The starting design was a nanobody modelled against a DUF2442 domain-containing protein from Alphaproteobacteria.

Target sequence: MLTKVTSLRKLDGFQLSVRFADGSEGVHDFAEMVREPGPLTEPLRDEAYFARVFLEFGAPTWPNGFDIAPEWLRREMSAAGELGHVAAE

Starting nanobody: QVQLVESGGGVVQPGRSLRLSCAASGFTDDIDKMGWYRQAPGKQRELVARIYIDEGRTNYADSVKGRFTISRDNSKNTMYLQMNSLKPEDTAVYYCAAALEGSYFARFGYWGQGTQVTVSS

Structure prediction before any mutation:
């Protein structure tokens, strides 16, 4: 469960500051994700709707039920060099 | 690949019940969650109920709690939505969905064609 998200902070646009249970933290830009085709992602293209994100069992979740696997998010942020603990570990 | 087929939709009066079924076929071993979503005309598609396969944990939309029950049979390939005390507000196309571990529905999920549920007063 070290990949669970423990906090989210909303930034400008589609950016969120994300902290994981293992103590790593960084900023990820979700603009590419919200542009993906599909009925669940379409509402997220509205920044006000995107900002309504919350945590459900350690996963970023939106009111229409769309959610992101925290394991996937950590892998993406790590691969992009976005996490504060990636270089120290 | 996974194929999902819904059945059980129809027209019913308020207060009645329906049971929706979702039969999954193909390579189903990697599915980690399944769910029912619905979309009424002019509205966004929304979660109704979700079940996590390994944990058995369930989530429900607030609007259906206490009235709807999601379940899975022991044969592992059929999911159900028991809908009791139906209201006109429940009228929508209901979609079965399944997602693989480590993914999200919009990109890595599978969807059925949908089944119409109409609750008319």
């Amino acid at each position: 469960m070290l990949t669970k998200v423990t906090s989210l902070r909303k930034l400008d646009g589609f950016q969120l500051s994300v902290r994981f249970a293992d103590g790593s933290e960084g900023v990820h830009d979700f603009a590419e994700m919200v542009r993906e085709p599909g009925p669940l992602t379409e509402p997220l293209r509205d920044e006000a709707y995107f900002a309504r994100v919350f945590l459900e069992f350690g996963a970023p979740t939106w009111p229409n039920g769309f959610d992101i696997a925290p394991e996937w998010l950590r892998r993406e942020m790590s691969a992009a060099g976005e996490l504060g603990h990636v270089a120290a570990e | 690949q996974v194929q999902l087929v819904e059945s059980g939709g129809g027209v019913v009066q308020p207060g009645r019940s329906l049971r929706l079924s979702c039969a999954a076929s193909g390579f189903t071993d990697d599915i980690d969650k399944m769910g029912w979503y619905r979309q009424a005309p002019g509205k966004q598609r929304e979660l109704v109920a979700r079940i996590y396969i390994d944990e058995g944990r369930t989530n429900y939309a607030d609007s259906v709690k206490g009235r709807f029950t999601i379940s899975r049979d022991n044969s592992k390939n059929t999911m159900y939505l028991q809908m009791n005390s139906l209201k006109p507000e429940d009228t929508a196309v209901y979609y079965c969905a399944a997602a693989l571990e480590g993914s999200y529905f919009a990109r890595f999920g599978y969807w059925g064609q949908g089944t119409q549920v109409t609750v008319s007063s």

Both the structures and the effects of each replacement were computed, not measured. Residues are numbered sequentially along each chain, rather than by an antibody convention.

The nanobody used its framework as well as its three binding loops, CDR1 to CDR3. Framework residues Y37, Q44, R45 and W111 covered target P39, L40 and P43, while binder L47 shared a backbone hydrogen bond with target N64. From the loops, K33 formed a salt bridge with target D67, R50 with target E56 and D67, and R107 with target E36. Binder Y104 lay against target M33, F66 and W72. Each step made one replacement in the incumbent, the best design so far.

## Step 1: K33L

K33L, in CDR1, was expected to reduce affinity. The lysine had paired with target D67, whereas the leucine variant could not be placed reliably. Losing the positive charge was the likely cause, and the starting design remained the incumbent.

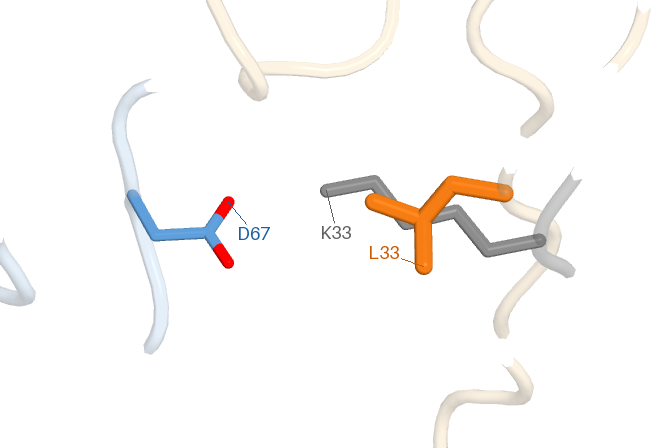
K33L beside target D67, with the old side chain gray, the new one orange and the target blue. Throughout, dashed lines are the polar contacts of just the one model drawn; the discussion ignores those that don't recur across predictions.

## Step 2: S103W

S103W, in CDR3, left predicted affinity about the same and was not kept. The serine had only grazed target A69. The variant's pose was uncertain, so contacts could not show how the large ring was accommodated.

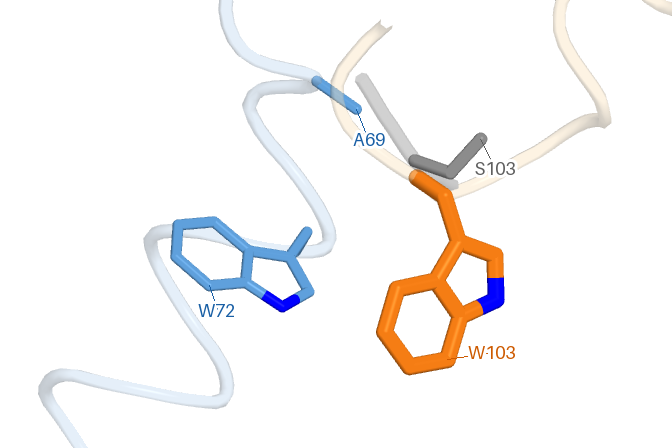
S103W with target A69 and W72.

## Step 3: K33R

K33R was expected to enhance affinity, and the variant became the incumbent. Arginine preserved the salt bridge with target D67. Elsewhere, binder Y37 gained a hydrogen bond to the backbone of target G65, and binder Y52 settled against target F57. Arginine's longer reach and broader charged group may have allowed this closer seating.

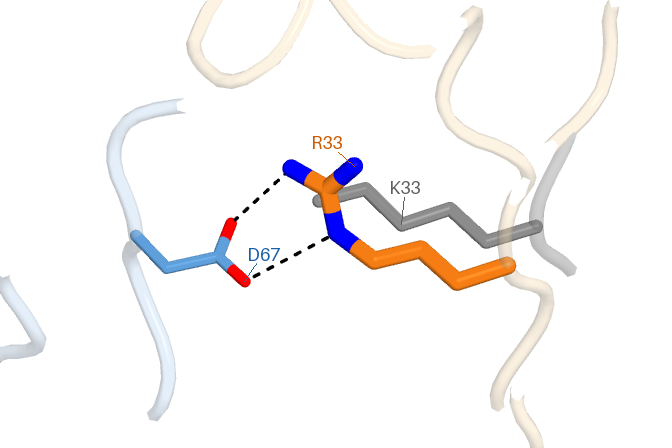
K33R with target D67.

## Step 4: R33S

R33S came out far behind in the prediction, so R33 stayed. Serine was too short and lacked the charge to reproduce the salt bridge with target D67, which probably explained why no dependable pose emerged.

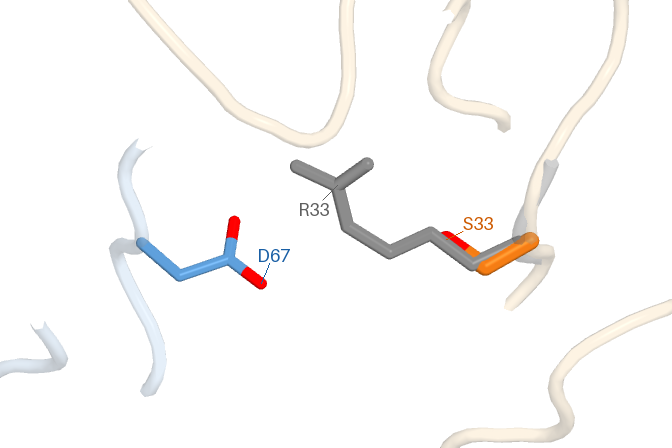
R33S with target D67, the variant overlaid on the earlier pose.

## Step 5: G102S

G102S, in CDR3, came out level with the incumbent and was set aside. Glycine had brushed target R75, and serine brushed both target W72 and R75. Such marginal contacts apparently added little.

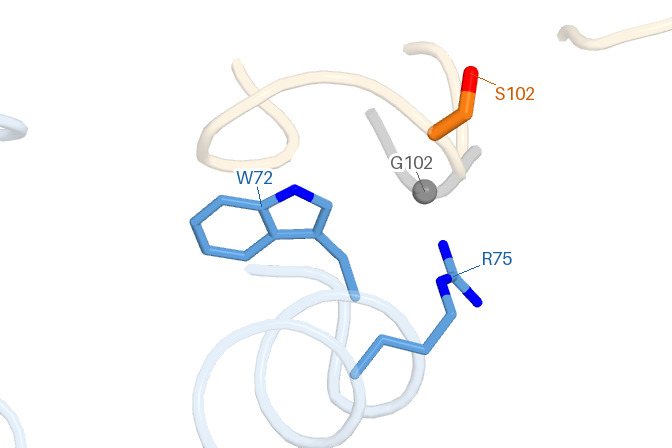
G102S with target W72 and R75, the old binder overlaid on the new pose.

## Step 6: R107Y

The R107Y variant was expected to be a weaker binder and was dropped. In the incumbent, this CDR3 arginine only just reached target E36. Tyrosine made a hydrogen bond to that glutamate, but binder Y52 lost its packing against target F57. That loss, or the removal of a positive charge near an acid, may have outweighed the new bond.

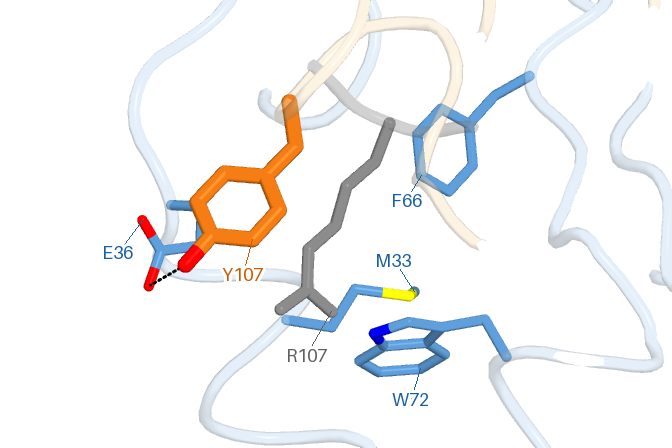
R107Y with target M33, E36, F66 and W72.

## Step 7: R50S

R50S, in CDR2, was expected to reduce affinity sharply. Arginine had formed salt bridges with target E56 and D67 and a hydrogen bond to the backbone of target G65. A short, neutral serine presumably could not span these partners, and the variant had no trustworthy pose. R50 was retained.

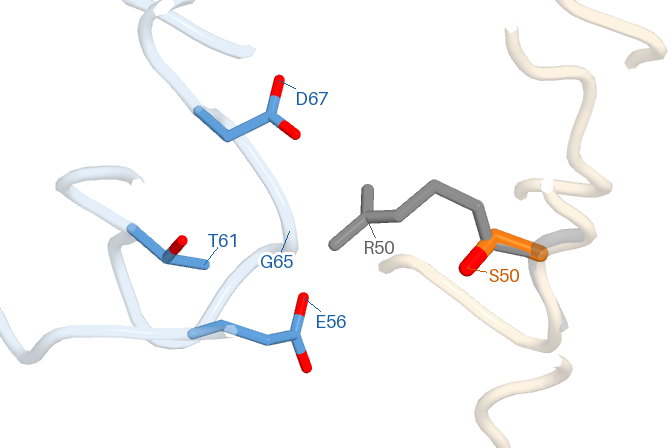
R50S with target E56, T61, G65 and D67, the variant overlaid on the earlier pose.

## Step 8: F105R

With F105R, in CDR3, the design fell far behind in the prediction and was discarded. Phenylalanine had rested against target W72, while the variant's placement was uncertain. A charged group was probably a poor substitute for aromatic packing, particularly with target R75 nearby.

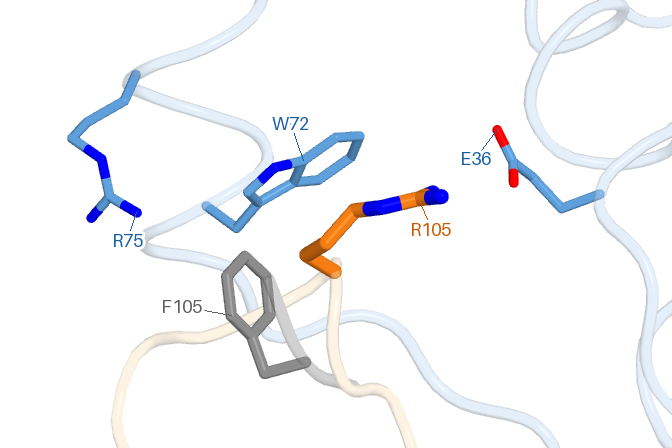
F105R with target E36, W72 and R75, the variant overlaid on the earlier pose.

## Step 9: S103F

S103F was expected to give a stronger binder and was carried forward. Serine had skimmed target W72, whereas phenylalanine lightly touched target A69, W72 and R75. Binder R107 also regained its salt bridge with target E36, so the benefit may have come partly from a reseated CDR3. Bulk alone seemed insufficient, since tryptophan had brought no gain in the starting design.

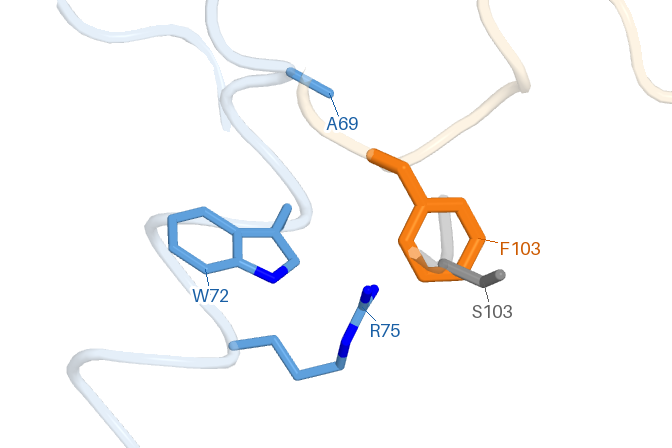
S103F with target A69, W72 and R75, the old binder overlaid on the new pose.

## Step 10: A106S

A106S, in CDR3, came out behind in the prediction, and alanine stayed. Both side chains packed against target F66, so the contacts did not explain the decline.

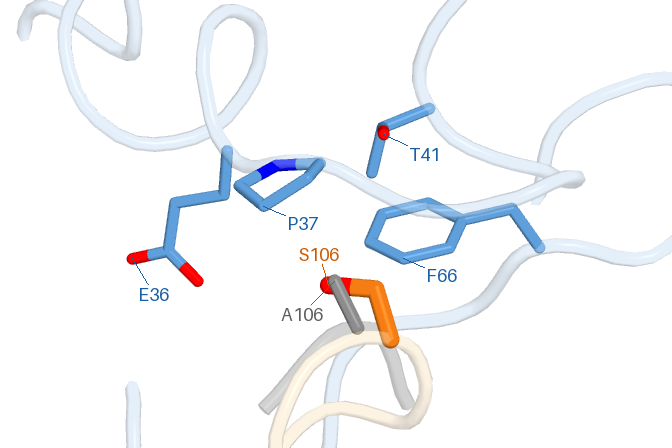
A106S with target E36, P37, T41 and F66.

## Step 11: R57Y

R57Y, in CDR2, came out ahead in the prediction and gave a new incumbent. Arginine had lain against target F57, and tyrosine covered both target E56 and F57. Binder Y52 switched its hydrogen bond from target E56 to D67, while binder R50 and E55 gained packing against target D67 and F57, respectively. The flat ring seemed to help the whole loop fit more closely.

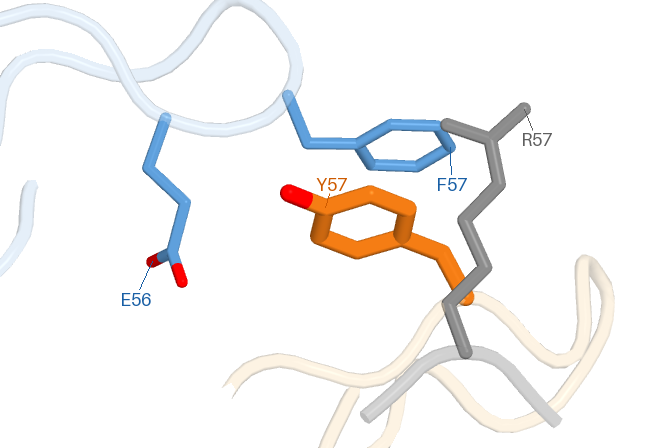
R57Y with target E56 and F57.

## Step 12: G109L

G109L, in CDR3, was expected to reduce affinity and was rejected. Neither residue contacted the target consistently, but binder Y104 lost its packing against target I68. Glycine permits backbone shapes that leucine resists, so the effect may have passed indirectly through the loop.

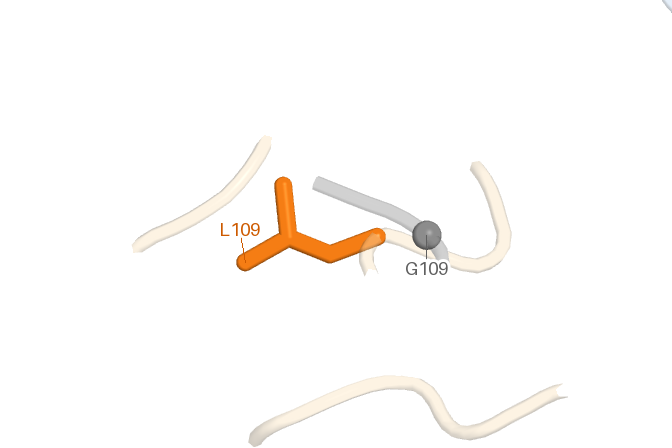
G109L, with no target residue close enough to be drawn.

## Step 13: A106T

Predicted affinity was essentially unchanged by A106T, which was not adopted. Threonine kept alanine's contact with target F66 and added one with target T41, but binder Y52 lost its hydrogen bond to target D67. The gain and loss may have cancelled.

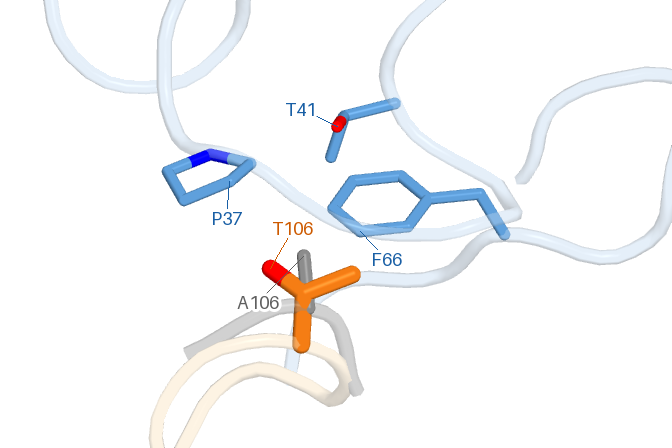
A106T with target P37, T41 and F66.

## Step 14: R50L

R50L was expected to make a much weaker binder, and the incumbent stood. Leucine offered nonpolar bulk but could form none of arginine's polar bonds with target E56, G65 and D67. The variant had no reliable pose, suggesting that packing alone was not enough here.

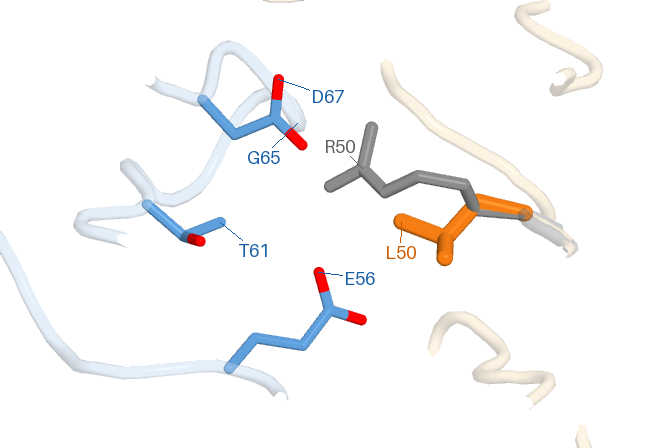
R50L with target E56, T61, G65 and D67, the variant overlaid on the earlier pose.

## Step 15: R50E

R50E finished far behind in the prediction and was discarded. It put a negative charge where arginine had bridged two acids, target E56 and D67. Repulsion was plausible, although the pose was too uncertain to show it, and the neutral replacements suggested that losing arginine was damaging enough.

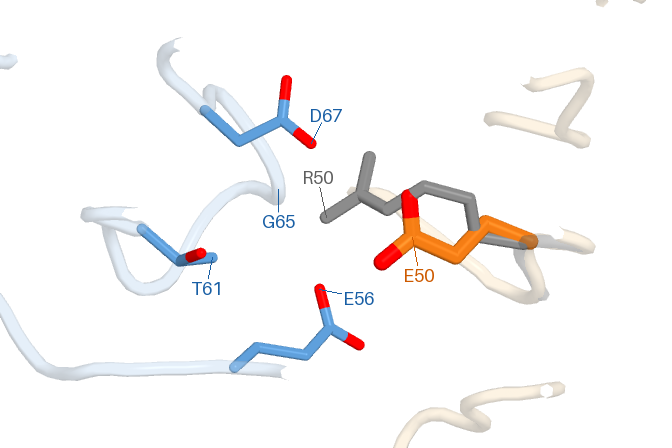
R50E with target E56, T61, G65 and D67, the variant overlaid on the earlier pose.

## Step 16: N59Y

The N59Y variant was expected to bind about as well as the incumbent and was not kept. This CDR2 asparagine had packed against and hydrogen-bonded to target E56. Tyrosine kept the packing and reached target F54, but gave up the bond. Target E56 also gained packing from binder R50 and lost it from binder Y57, while binder Y52 lost its bond to target D67. The exchange appeared roughly even.

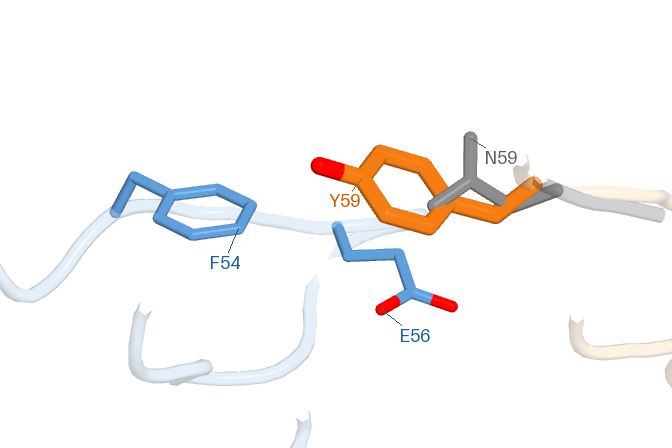
N59Y with target F54 and E56.

## Step 17: A106S

A106S, now made in the design carrying Y57, came out level in the prediction and was not adopted. Serine again packed against target F66, as alanine had. The contrast with step 10 suggested that its cost depended on the surrounding design, though the contacts did not show how.

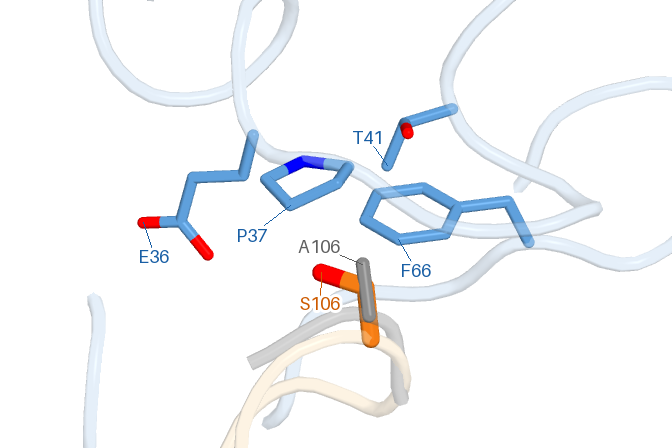
A106S with target E36, P37, T41 and F66.

## Step 18: G102S

G102S, repeated with binder F103 and Y57 present, made no clear difference to predicted affinity, so glycine stayed. Glycine had faintly touched target A69, E71, W72 and R75. Serine's backbone formed a hydrogen bond to target R75, perhaps offset by the loss of salt bridges from binder R50 to target E56 and from binder R107 to target E36.

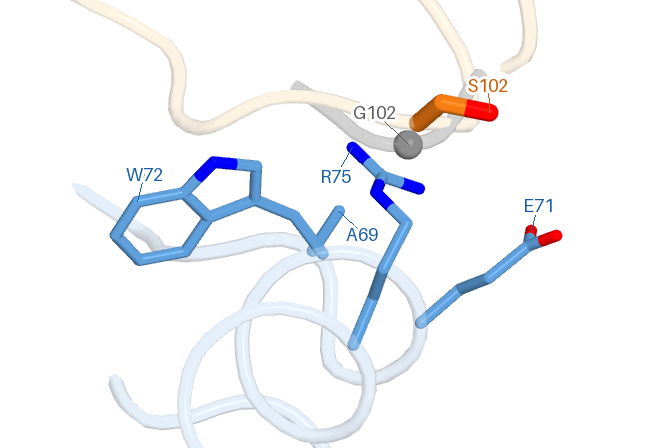
G102S with target A69, E71, W72 and R75.

## Step 19: R33H

R33H was expected to reduce affinity greatly and was rejected. Histidine made a hydrogen bond to target D67 in place of arginine's salt bridge and packing. Target D67 also lost packing from binder R50 and its bond with binder Y52, and binder Y57 no longer packed against target E56. A shorter, mostly neutral side chain apparently could not hold this network together.

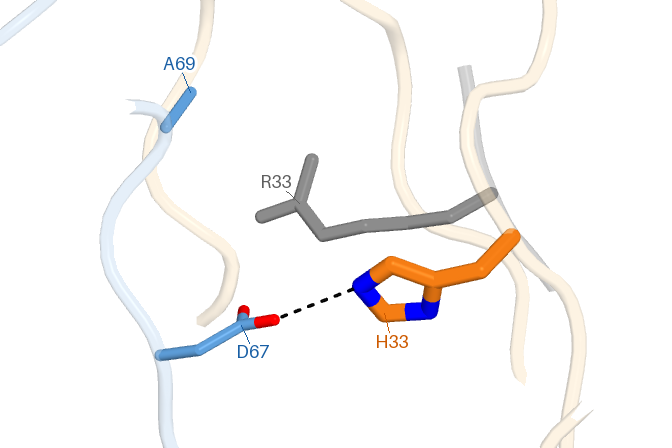
R33H with target D67 and A69.

## The resulting design

The best design carried K33R, S103F and R57Y. It came out far ahead of the start in the prediction, with moderate confidence in its modelled interface.

Final nanobody: QVQLVESGGGVVQPGRSLRLSCAASGFTDDIDRMGWYRQAPGKQRELVARIYIDEGYTNYADSVKGRFTISRDNSKNTMYLQMNSLKPEDTAVYYCAAALEGFYFARFGYWGQGTQVTVSS

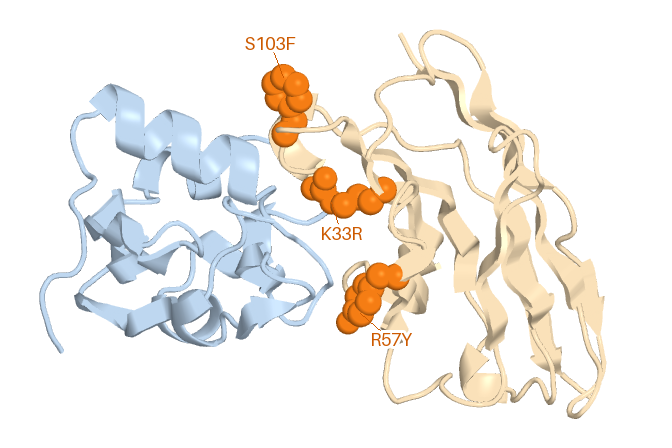
The final complex, with the target pale blue, the binder pale orange and side chains that differ from the start as orange spheres.

Above all, the predictions favored long, positive side chains facing the target's acids: binder R33 at target D67, and binder R50 between target E56 and D67. Arginine was also preferred to tyrosine at binder position 107, opposite target E36.

Around these charges, the predictions favored aromatic rings. Binder Y52 and Y57 lay against target F57, binder Y104 and F105 together covered target M33, F66, I68 and W72, and binder F103 sat at the edge. The framework contacts around target P39, L40, P43, N64 and G65 were present in both the starting and final designs but were never tested by replacement.

The changes to avoid were neutral residues at binder positions 33 and 50, an acid at 50, arginine in place of F105 and leucine in place of G109. Binder G102 and A106 gained nothing from small polar replacements, nor N59 from tyrosine. Added contacts tended to help in the prediction only when the surrounding network of salt bridges and packing survived.